Tuning a minibinder against a Bacillaceae phosphohydrolase

The target is a phosphohydrolase from Bacillaceae, possibly a single domain of it, with this sequence: MIIQALMYAKEKHEGQKRIGGKAYITHPIAVAEILEKKGFDTPYILTGLFHDLLEDTDAKEEEILFYGGEKVLTAVKRVTKIKGYQMIEYIEEIKKDIIAKMVKLADRLHNLLSATIANEKFRRRYVQETEEYYVDLAKGTPFETDIQEALIALKATLS

The starting design is a 79-residue minibinder: NERSREQNRTLEAGFRVVGLKLMIEDGEKYVIVTMPKDKATELNRAIVLEFAADIFDVPLVEKSVKVDGDNAIVTFEKQ

Backbone model:
């Protein structure tokens, strides 16, 4: 079942590319790996694998429920940006769900690490968003130091 | 090369996070995958083949499966 969840995520992201031309599935895998290495269990890992499915693919909630269960589906819905979202409200919804919070912090960490090869406008936007919303979200979590270090490294590319 | 090492790491990480530990050797004609023999079912080998073909961006066919101790050594041939 769980190995089939990996294949499901791959198939849904088929044909999508990430910054630098890599297959998009490499991002959900990296997010899941960050969570696994920090000792988070299966619901966190599956949410990491699935976190972009509702936002970026034609995945159905029923499919995510089948592979991940209710906790995973709830967290994936919480991290999904919908049209017209406001960042403050989005962050407040994420705070209500510990799985969503940890997965979003892992997602931000991977994006900060990847952003060093992006254009300057993109890098400045990531720095600003991280300082405004994600530094505080990361306080007291296993991601606090990682987010700060990645942010410092990214800011160094903007001198 | 660095691209091949990154592709190996991505494939290994993806399966590790879902409970299948792989060792991957990416060669010129073959991708050789070592996995626990009790996990080397037809279904799991097919999933690994499809994922590997995508990650390495090359069609693969399963060429052989050899048991060596507690492991299965699966050879995929690049097309």
């Amino acid at each position: 079942m769980i190995i089939q969840a990996l294949m499901y995520a791959k198939e849904k992201h088929e044909g999508q590319k990430r910054i630098g031309g890599k297959a998009y599935i490499t991002h959900p895998i990296a997010v899941a790996e960050i969570l696994e290495k920090k000792g988070f269990d299966t619901p966190y890992i599956l949410t990491g694998l699935f976190h972009d499915l509702l936002e970026d693919t034609d995945a159905k909630e029923e499919e995510i429920l089948f592979y991940g269960g209710e906790k995973v589906l709830t967290a994936v819905k919480r991290v999904t940006k919908i049209k017209g979202y406001q960042m403050i409200e989005y962050i407040e919804e994420i705070k209500k769900d510990i799985i969503a919070k940890m997965v979003k912090l892992a997602d931000r960490l991977h994006n900060l690490l990847s952003a060093t090869i992006a254009n300057e406008k993109f890098r400045r936007r990531y720095v600003q968003e991280t300082e405004e919303y994600y530094v505080d979200l990361a306080k007291g979590t296993p991601f606090e130091t990682d987010i700060q270090e990645a942010l410092i490294a990214l800011k160094a590319t903007l001198s | 090369n660095e691209r091949s090492r990154e592709q190996n790491r991505t494939l290994e990480a993806g399966f590790r996070v879902v409970g299948l530990k792989l060792m991957i050797e990416d060669g010129e004609k073959y991708v050789i995958v070592t996995m626990p023999k009790d996990k080397a079912t037809e279904l799991n080998r097919a999933i690994v083949l499809e994922f590997a073909a995508d990650i390495f961006d090359v069609p693969l066919v399963e060429k052989s499966v050899k048991v060596d101790g507690d492991n299965a050594i699966v050879t995929f041939e690049k097309q």

Every structure and outcome here comes from a computer model, and none has been confirmed by experiment.

The binder rests two helices against a mostly helical face of the target. From its first helix, Phe15, Val17 and Val18 cover a greasy patch that includes the target's Ile2, Ile3, Leu6 and Ile45, with help from Leu20 in the following loop. From its second helix, Ile47 and Phe51 extend that cover to the target's Met7, Ile25 and Ile29. Salt bridges line the edges, joining the binder's Glu6 to the target's Lys22, its Arg9 to Glu33, its Arg16 to Glu33 and Glu36, and its Asp54 to Lys10. Each trial makes one or more swaps in the best design so far and is judged against it.

Trial 1. Swapping alanine 13 to aspartate, in the first helix, is predicted to weaken binding greatly. The alanine lies against the target's Glu33, whereas the aspartate finds no stable partner and the binder settles into a different pose. Repulsion between the two acidic side chains is the likely cause.

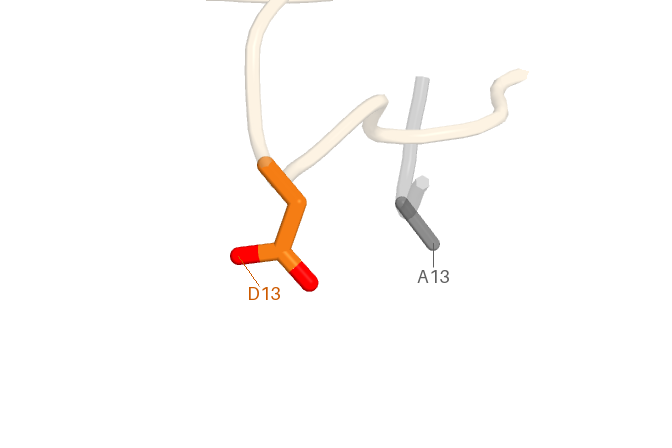
Alanine 13 to aspartate with the two models overlaid; close-ups show old side chains in gray, new ones in orange and target residues in blue, though none is near enough to draw here. The close-ups each come from a single predicted structure, whose polar contacts are dashed; the text follows the consensus of the predictions, so the two can differ.

Trial 2. Set the phenylalanine 51 to tyrosine variant against the best design so far, and the variant is expected to bind far more weakly. This second-helix ring still touches the target's Leu6, Lys10, Ile25 and Ile29, and even adds a hydrogen bond to the Leu6 backbone, while the binder's Phe15 loses the target's Ile3. These contacts hardly explain so large a drop, though the hydroxyl may be costly to bury.

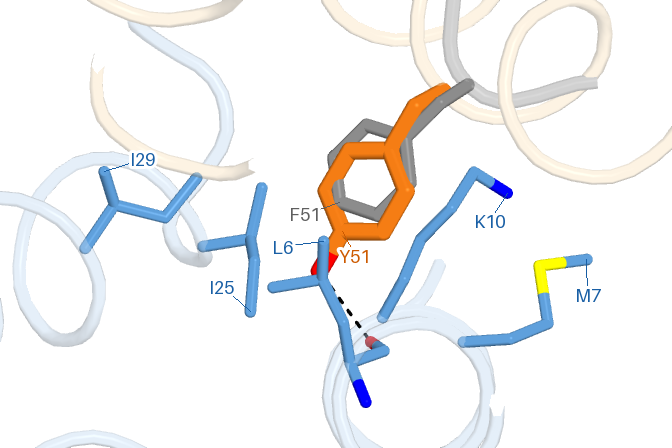
Phenylalanine 51 to tyrosine, with the target's Leu6, Met7, Lys10, Ile25 and Ile29.

Trial 3. Combining glutamate 2 to lysine, alanine 13 to threonine, isoleucine 47 to serine and glutamate 50 to serine yields a binder predicted to grip much less firmly. The model cannot place it reliably. Glu2 has no lasting contact to lose, but Ala13 meets the target's Glu33, Ile47 its Ile3 and Met7, and Glu50 its Met7. Two serines could leave Met7 poorly covered, although no one swap can be blamed.

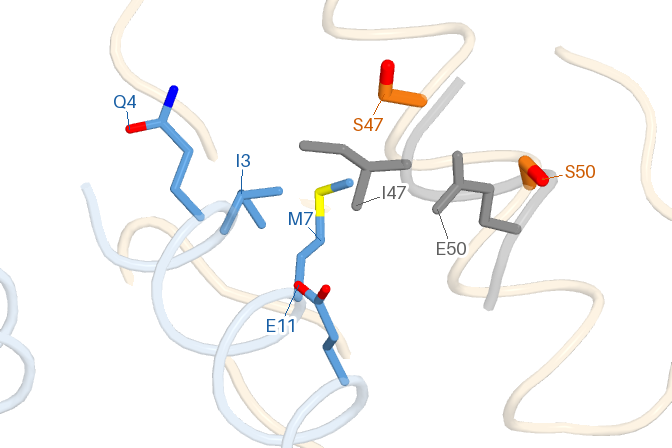
Isoleucine 47 to serine and glutamate 50 to serine, near the target's Ile3, Gln4, Met7 and Glu11.

Trial 4. The variant with glutamate 6 to aspartate, arginine 9 to isoleucine, valine 17 to alanine and isoleucine 55 to valine is modelled as a far weaker binder, with no dependable pose. The first two swaps disturb salt bridges to the target's Lys22 and Glu33. The third shrinks a side chain lying against its Ala32, Glu33, Glu36 and Ile45, and the fourth trims one that only grazes its Ile25. Their effects cannot be separated.

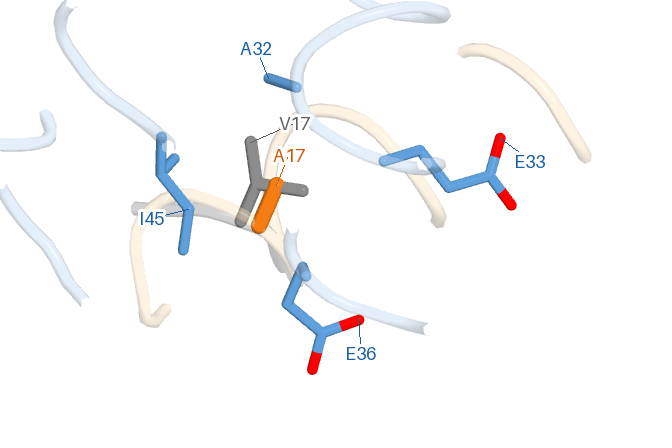
Valine 17 to alanine, with the target's Ala32, Glu33, Glu36 and Ile45.

Trial 5. Following a swap of phenylalanine 15 to tryptophan, computed binding is sharply reduced. The phenylalanine reaches from the first helix to the target's Ile3 and Leu6, while the tryptophan variant has no trustworthy placement. Both are aromatic, so the larger ring may simply not fit.

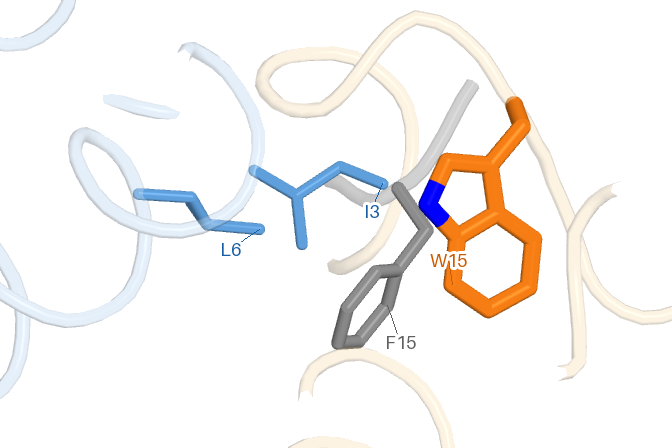
Phenylalanine 15 to tryptophan, overlaid on the earlier pose beside the target's Ile3 and Leu6.

Trial 6. With leucine 20 to alanine, predicted binding is severely impaired. This loop leucine leans on the target's Ile3, and without it the model finds no convincing pose. Its shape may be needed to seal the edge of the greasy patch or to support the loop.

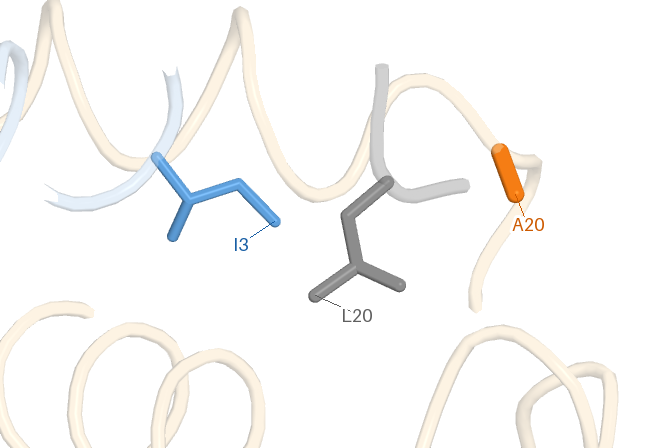
Leucine 20 to alanine, overlaid on the earlier pose beside the target's Ile3.

Trial 7. What phenylalanine 51 to tryptophan does to predicted binding is weaken it. The bigger ring keeps the target's Leu6, Lys10 and Ile29 and picks up Met7, but gives up Ile25. In the first helix, Ala13 loses the target's Glu33 and Val17 loses its Glu36, which suggests that the extra bulk nudges the binder out of its seat.

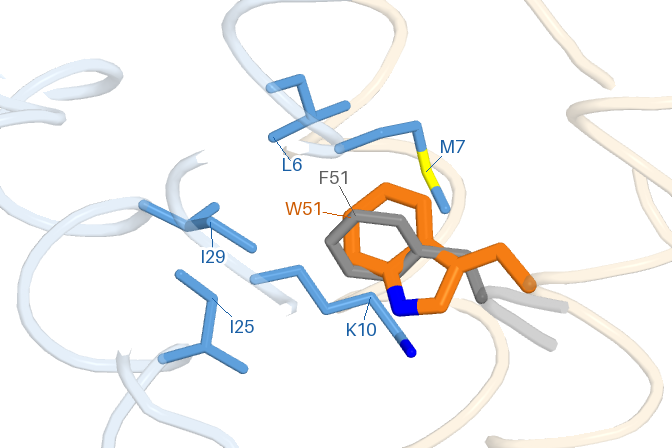
Phenylalanine 51 to tryptophan, among the target's Leu6, Met7, Lys10, Ile25 and Ile29.

Trial 8. Compared with the best design so far, the leucine 20 to phenylalanine variant is computed to bind much more weakly. The pose changes, and the ring neither inherits leucine's contact with the target's Ile3 nor finds another. Since both a smaller and a larger hydrophobic residue lose here, fit seems to matter more than greasiness alone.

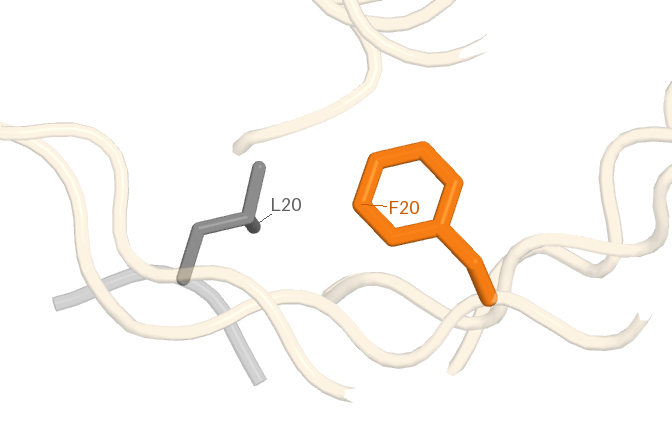
Leucine 20 to phenylalanine with the two models overlaid and no target residue near enough to draw.

Trial 9. Swapping phenylalanine 56 to lysine yields a binder expected to grip the target more firmly. Neither side chain at this second-helix position keeps in touch with the target, so contacts do not explain the gain. It may act through the binder's own structure or overall charge. Lys56 is carried forward.

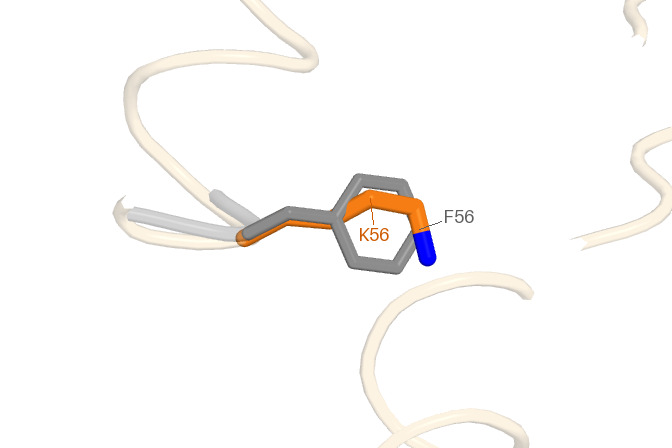
Phenylalanine 56 to lysine, with no target residue in range.

Trial 10. The valine 18 to proline variant is predicted to be a far weaker binder than the best design so far. Valine nestles against the target's Ile2, Ile3 and Leu6, but proline holds none of them and the pose shifts. Lacking a backbone amide hydrogen, proline probably distorts the end of the first helix as well as giving up that packing.

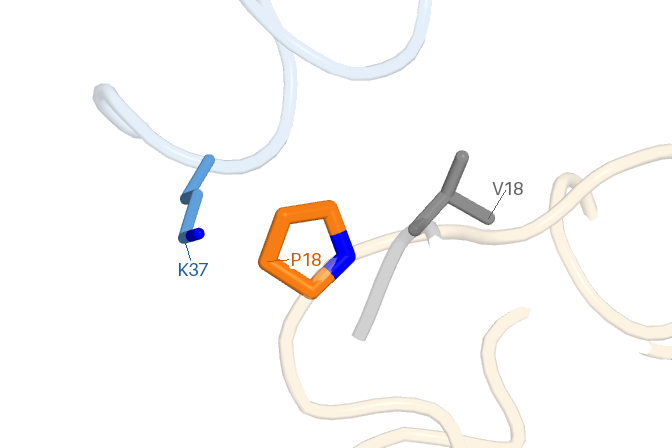
Valine 18 to proline with the two models overlaid, showing the target's Lys37.

Trial 11. After alanine 13 to methionine, arginine 16 to serine, leucine 20 to phenylalanine and glutamate 50 to asparagine, modelled binding is greatly reduced. The binder sits differently, and positions 13, 16 and 20 all lose the target, including Arg16's salt bridges to Glu33 and Glu36. Position 50 moves from the target's Met7 to its Leu6 and Lys10. Phe20 is harmful alone in trial 8, so the other swaps are hard to judge.

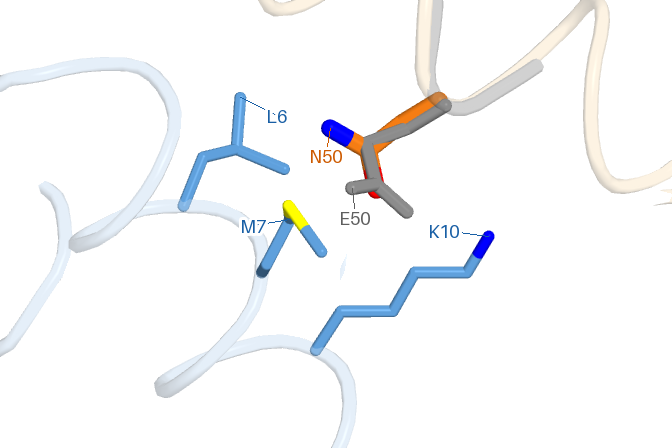
Glutamate 50 to asparagine with the two models overlaid, near the target's Leu6, Met7 and Lys10.

Trial 12. Under alanine 13 to threonine, glycine 14 to alanine, leucine 43 to glutamate and aspartate 54 to glycine, predicted binding is improved. Thr13 keeps the target's Glu33 and adds its Ile29, while Ala14 presses on its Leu6 and Ile29, which glycine only brushes. In the second helix, Glu43 turns a faint contact with the target's Gln4 into a hydrogen bond. Gly54 gives up the salt bridge to the target's Lys10 but removes a negative charge near its Glu14. Snugger packing and better polar matching could both contribute, though no swap is isolated. All four are carried forward.

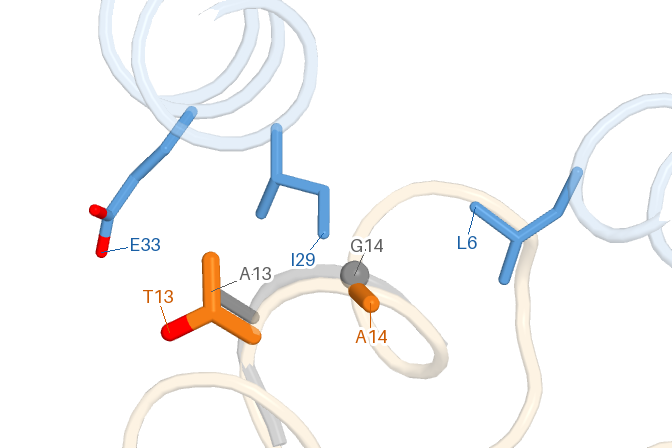
Alanine 13 to threonine and glycine 14 to alanine, facing the target's Leu6, Ile29 and Glu33.

Trial 13. Together, threonine 10 to glutamine, glutamate 50 to arginine, phenylalanine 51 to glutamine and glycine 54 to glutamine are expected to weaken binding greatly. Position 10 loses its light touch on the target's Thr26 and Ile29, Arg50 leaves its Met7, and Gln54 still only skims its Lys10. Gln51 meets the target's Met7 and hydrogen-bonds to its Lys10, but abandons Leu6 and Ile29. The binder's Glu6, Thr13 and Val17 lose contacts too. Removing the aromatic ring is a plausible cause, though the swaps are not tested separately.

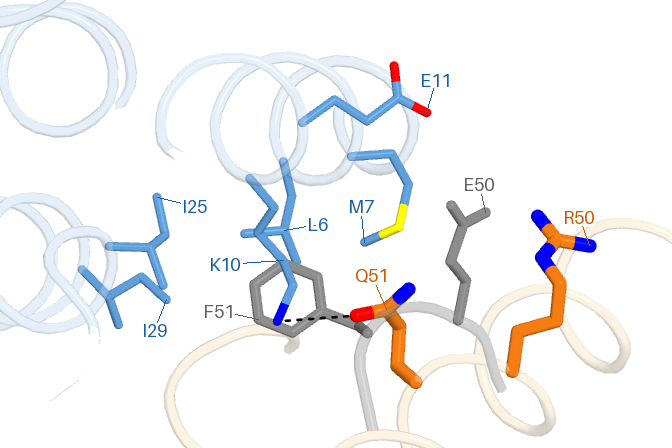
Phenylalanine 51 to glutamine and glutamate 50 to arginine, with target residues including Leu6, Met7, Lys10 and Ile29.

Trial 14. Put the isoleucine 47 to aspartate variant beside the best design so far, and the variant is predicted to bind more tightly. Aspartate still lies against the target's Ile3 and Met7, and turns simple contact with its Gln4 into a hydrogen bond. The binder's Glu50 also gains a salt bridge to the target's Lys10, while Val17 loses touch with the target's Glu33. Position 47 seems to sit at the polar rim of the patch, where a carboxylate can find a partner. Asp47 is carried forward.

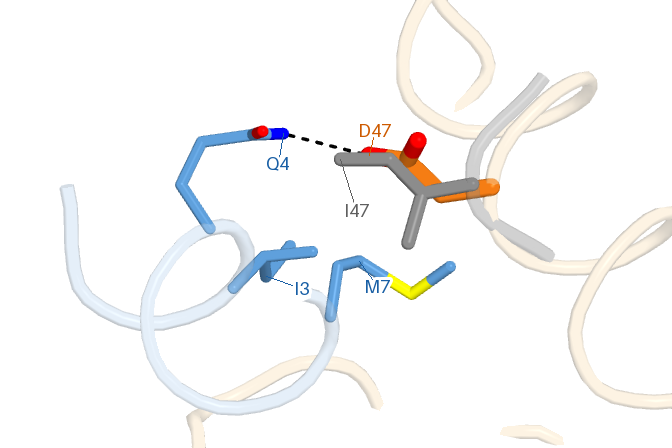
Isoleucine 47 to aspartate, with the target's Ile3, Gln4 and Met7.

Trial 15. Phenylalanine 51 to tyrosine, now in the updated design, yields a binder modelled to grip far less firmly. Phenylalanine here touches the target's Leu6, Met7, Lys10, Ile25 and Ile29, whereas the tyrosine variant cannot be placed with any certainty. The same result in two backgrounds suggests that this site tolerates the added hydroxyl poorly.

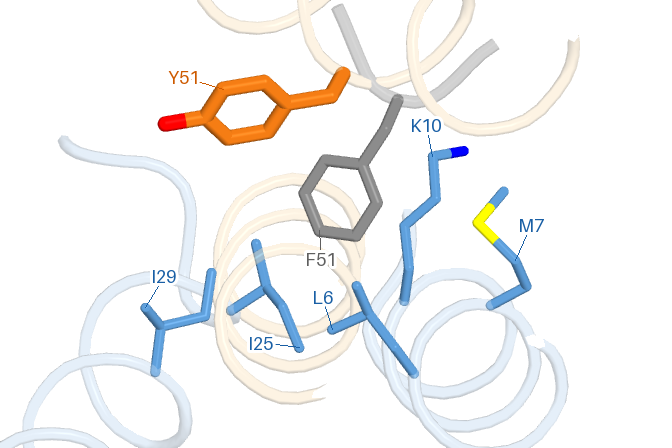
Phenylalanine 51 to tyrosine, overlaid on the earlier pose among the target's Leu6, Met7, Lys10, Ile25 and Ile29.

Trial 16. The threonine 13 to methionine variant is computed to be a much weaker binder. Methionine touches the same target residues, Ile29 and Glu33. Nearby, the binder's Val17 regains the target's Glu33, and Arg16 comes close to the like-charged Lys37 of the target. These small changes do not account well for the loss, but a long side chain may crowd a space suited to alanine or threonine.

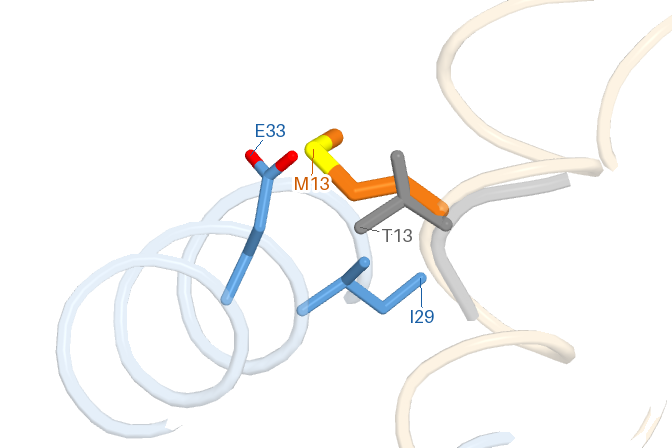
Threonine 13 to methionine, against the target's Ile29 and Glu33.

Trial 17. Following glutamate 50 to serine, predicted binding is essentially unaltered. Glutamate rests on the target's Met7 and forms a salt bridge with its Lys10, while serine scarcely reaches either. The bridge apparently adds little, perhaps because water competes for both charges, so it is unlikely to explain the gain in trial 14. The design keeps Glu50.

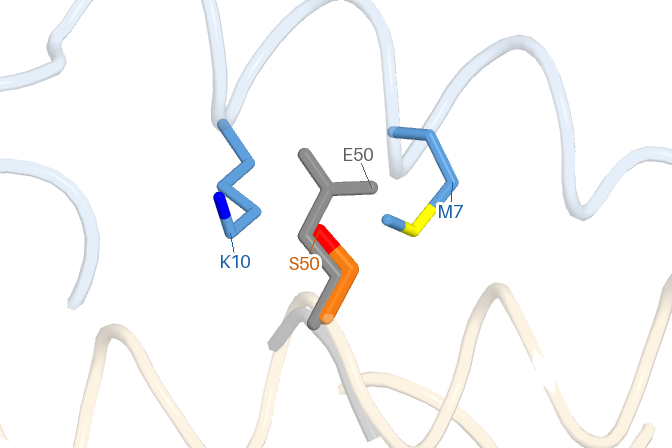
Glutamate 50 to serine, near the target's Met7 and Lys10.

The best design overall comes from trial 14 and carries Thr13, Ala14, Glu43, Asp47, Gly54 and Lys56. Its interface is modelled with confidence, and it is predicted to bind far better than the start. Its sequence is: NERSREQNRTLETAFRVVGLKLMIEDGEKYVIVTMPKDKATEENRADVLEFAAGIKDVPLVEKSVKVDGDNAIVTFEKQ

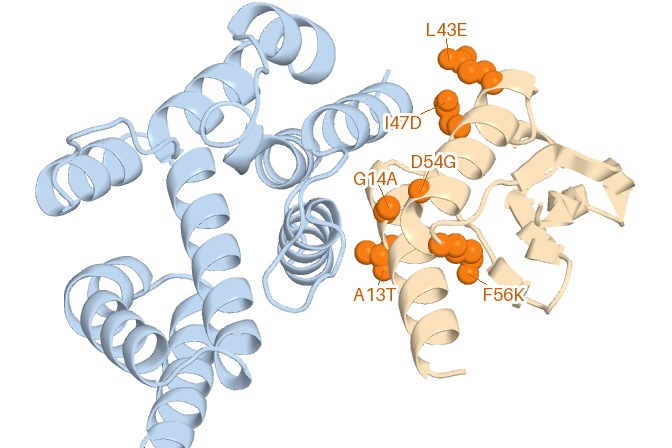
The final complex, with the target in pale blue, the binder in pale orange and side chains that differ from the start as orange spheres.

For this target, the predictions favor closely fitted hydrophobic side chains over its Ile2, Ile3, Leu6 and Ile29. On the binder, that means phenylalanine at 15 and 51, valine at 18 and leucine at 20. They also favor a small, uncharged residue at 13, with Thr13 and Ala14 gaining as part of a group. At the rim, Asp47 helps and shares the target's Gln4 with Glu43, and Lys56 helps without direct contact. The binder's Glu6, Arg16 and Val17 remain in the interface, though none is tested alone, while its salt bridges to the target's Lys10 appear dispensable. The predictions argue against larger or more polar rings at 51, tryptophan at 15, shrinking or enlarging Leu20, proline at 18, and an acidic or long side chain at 13.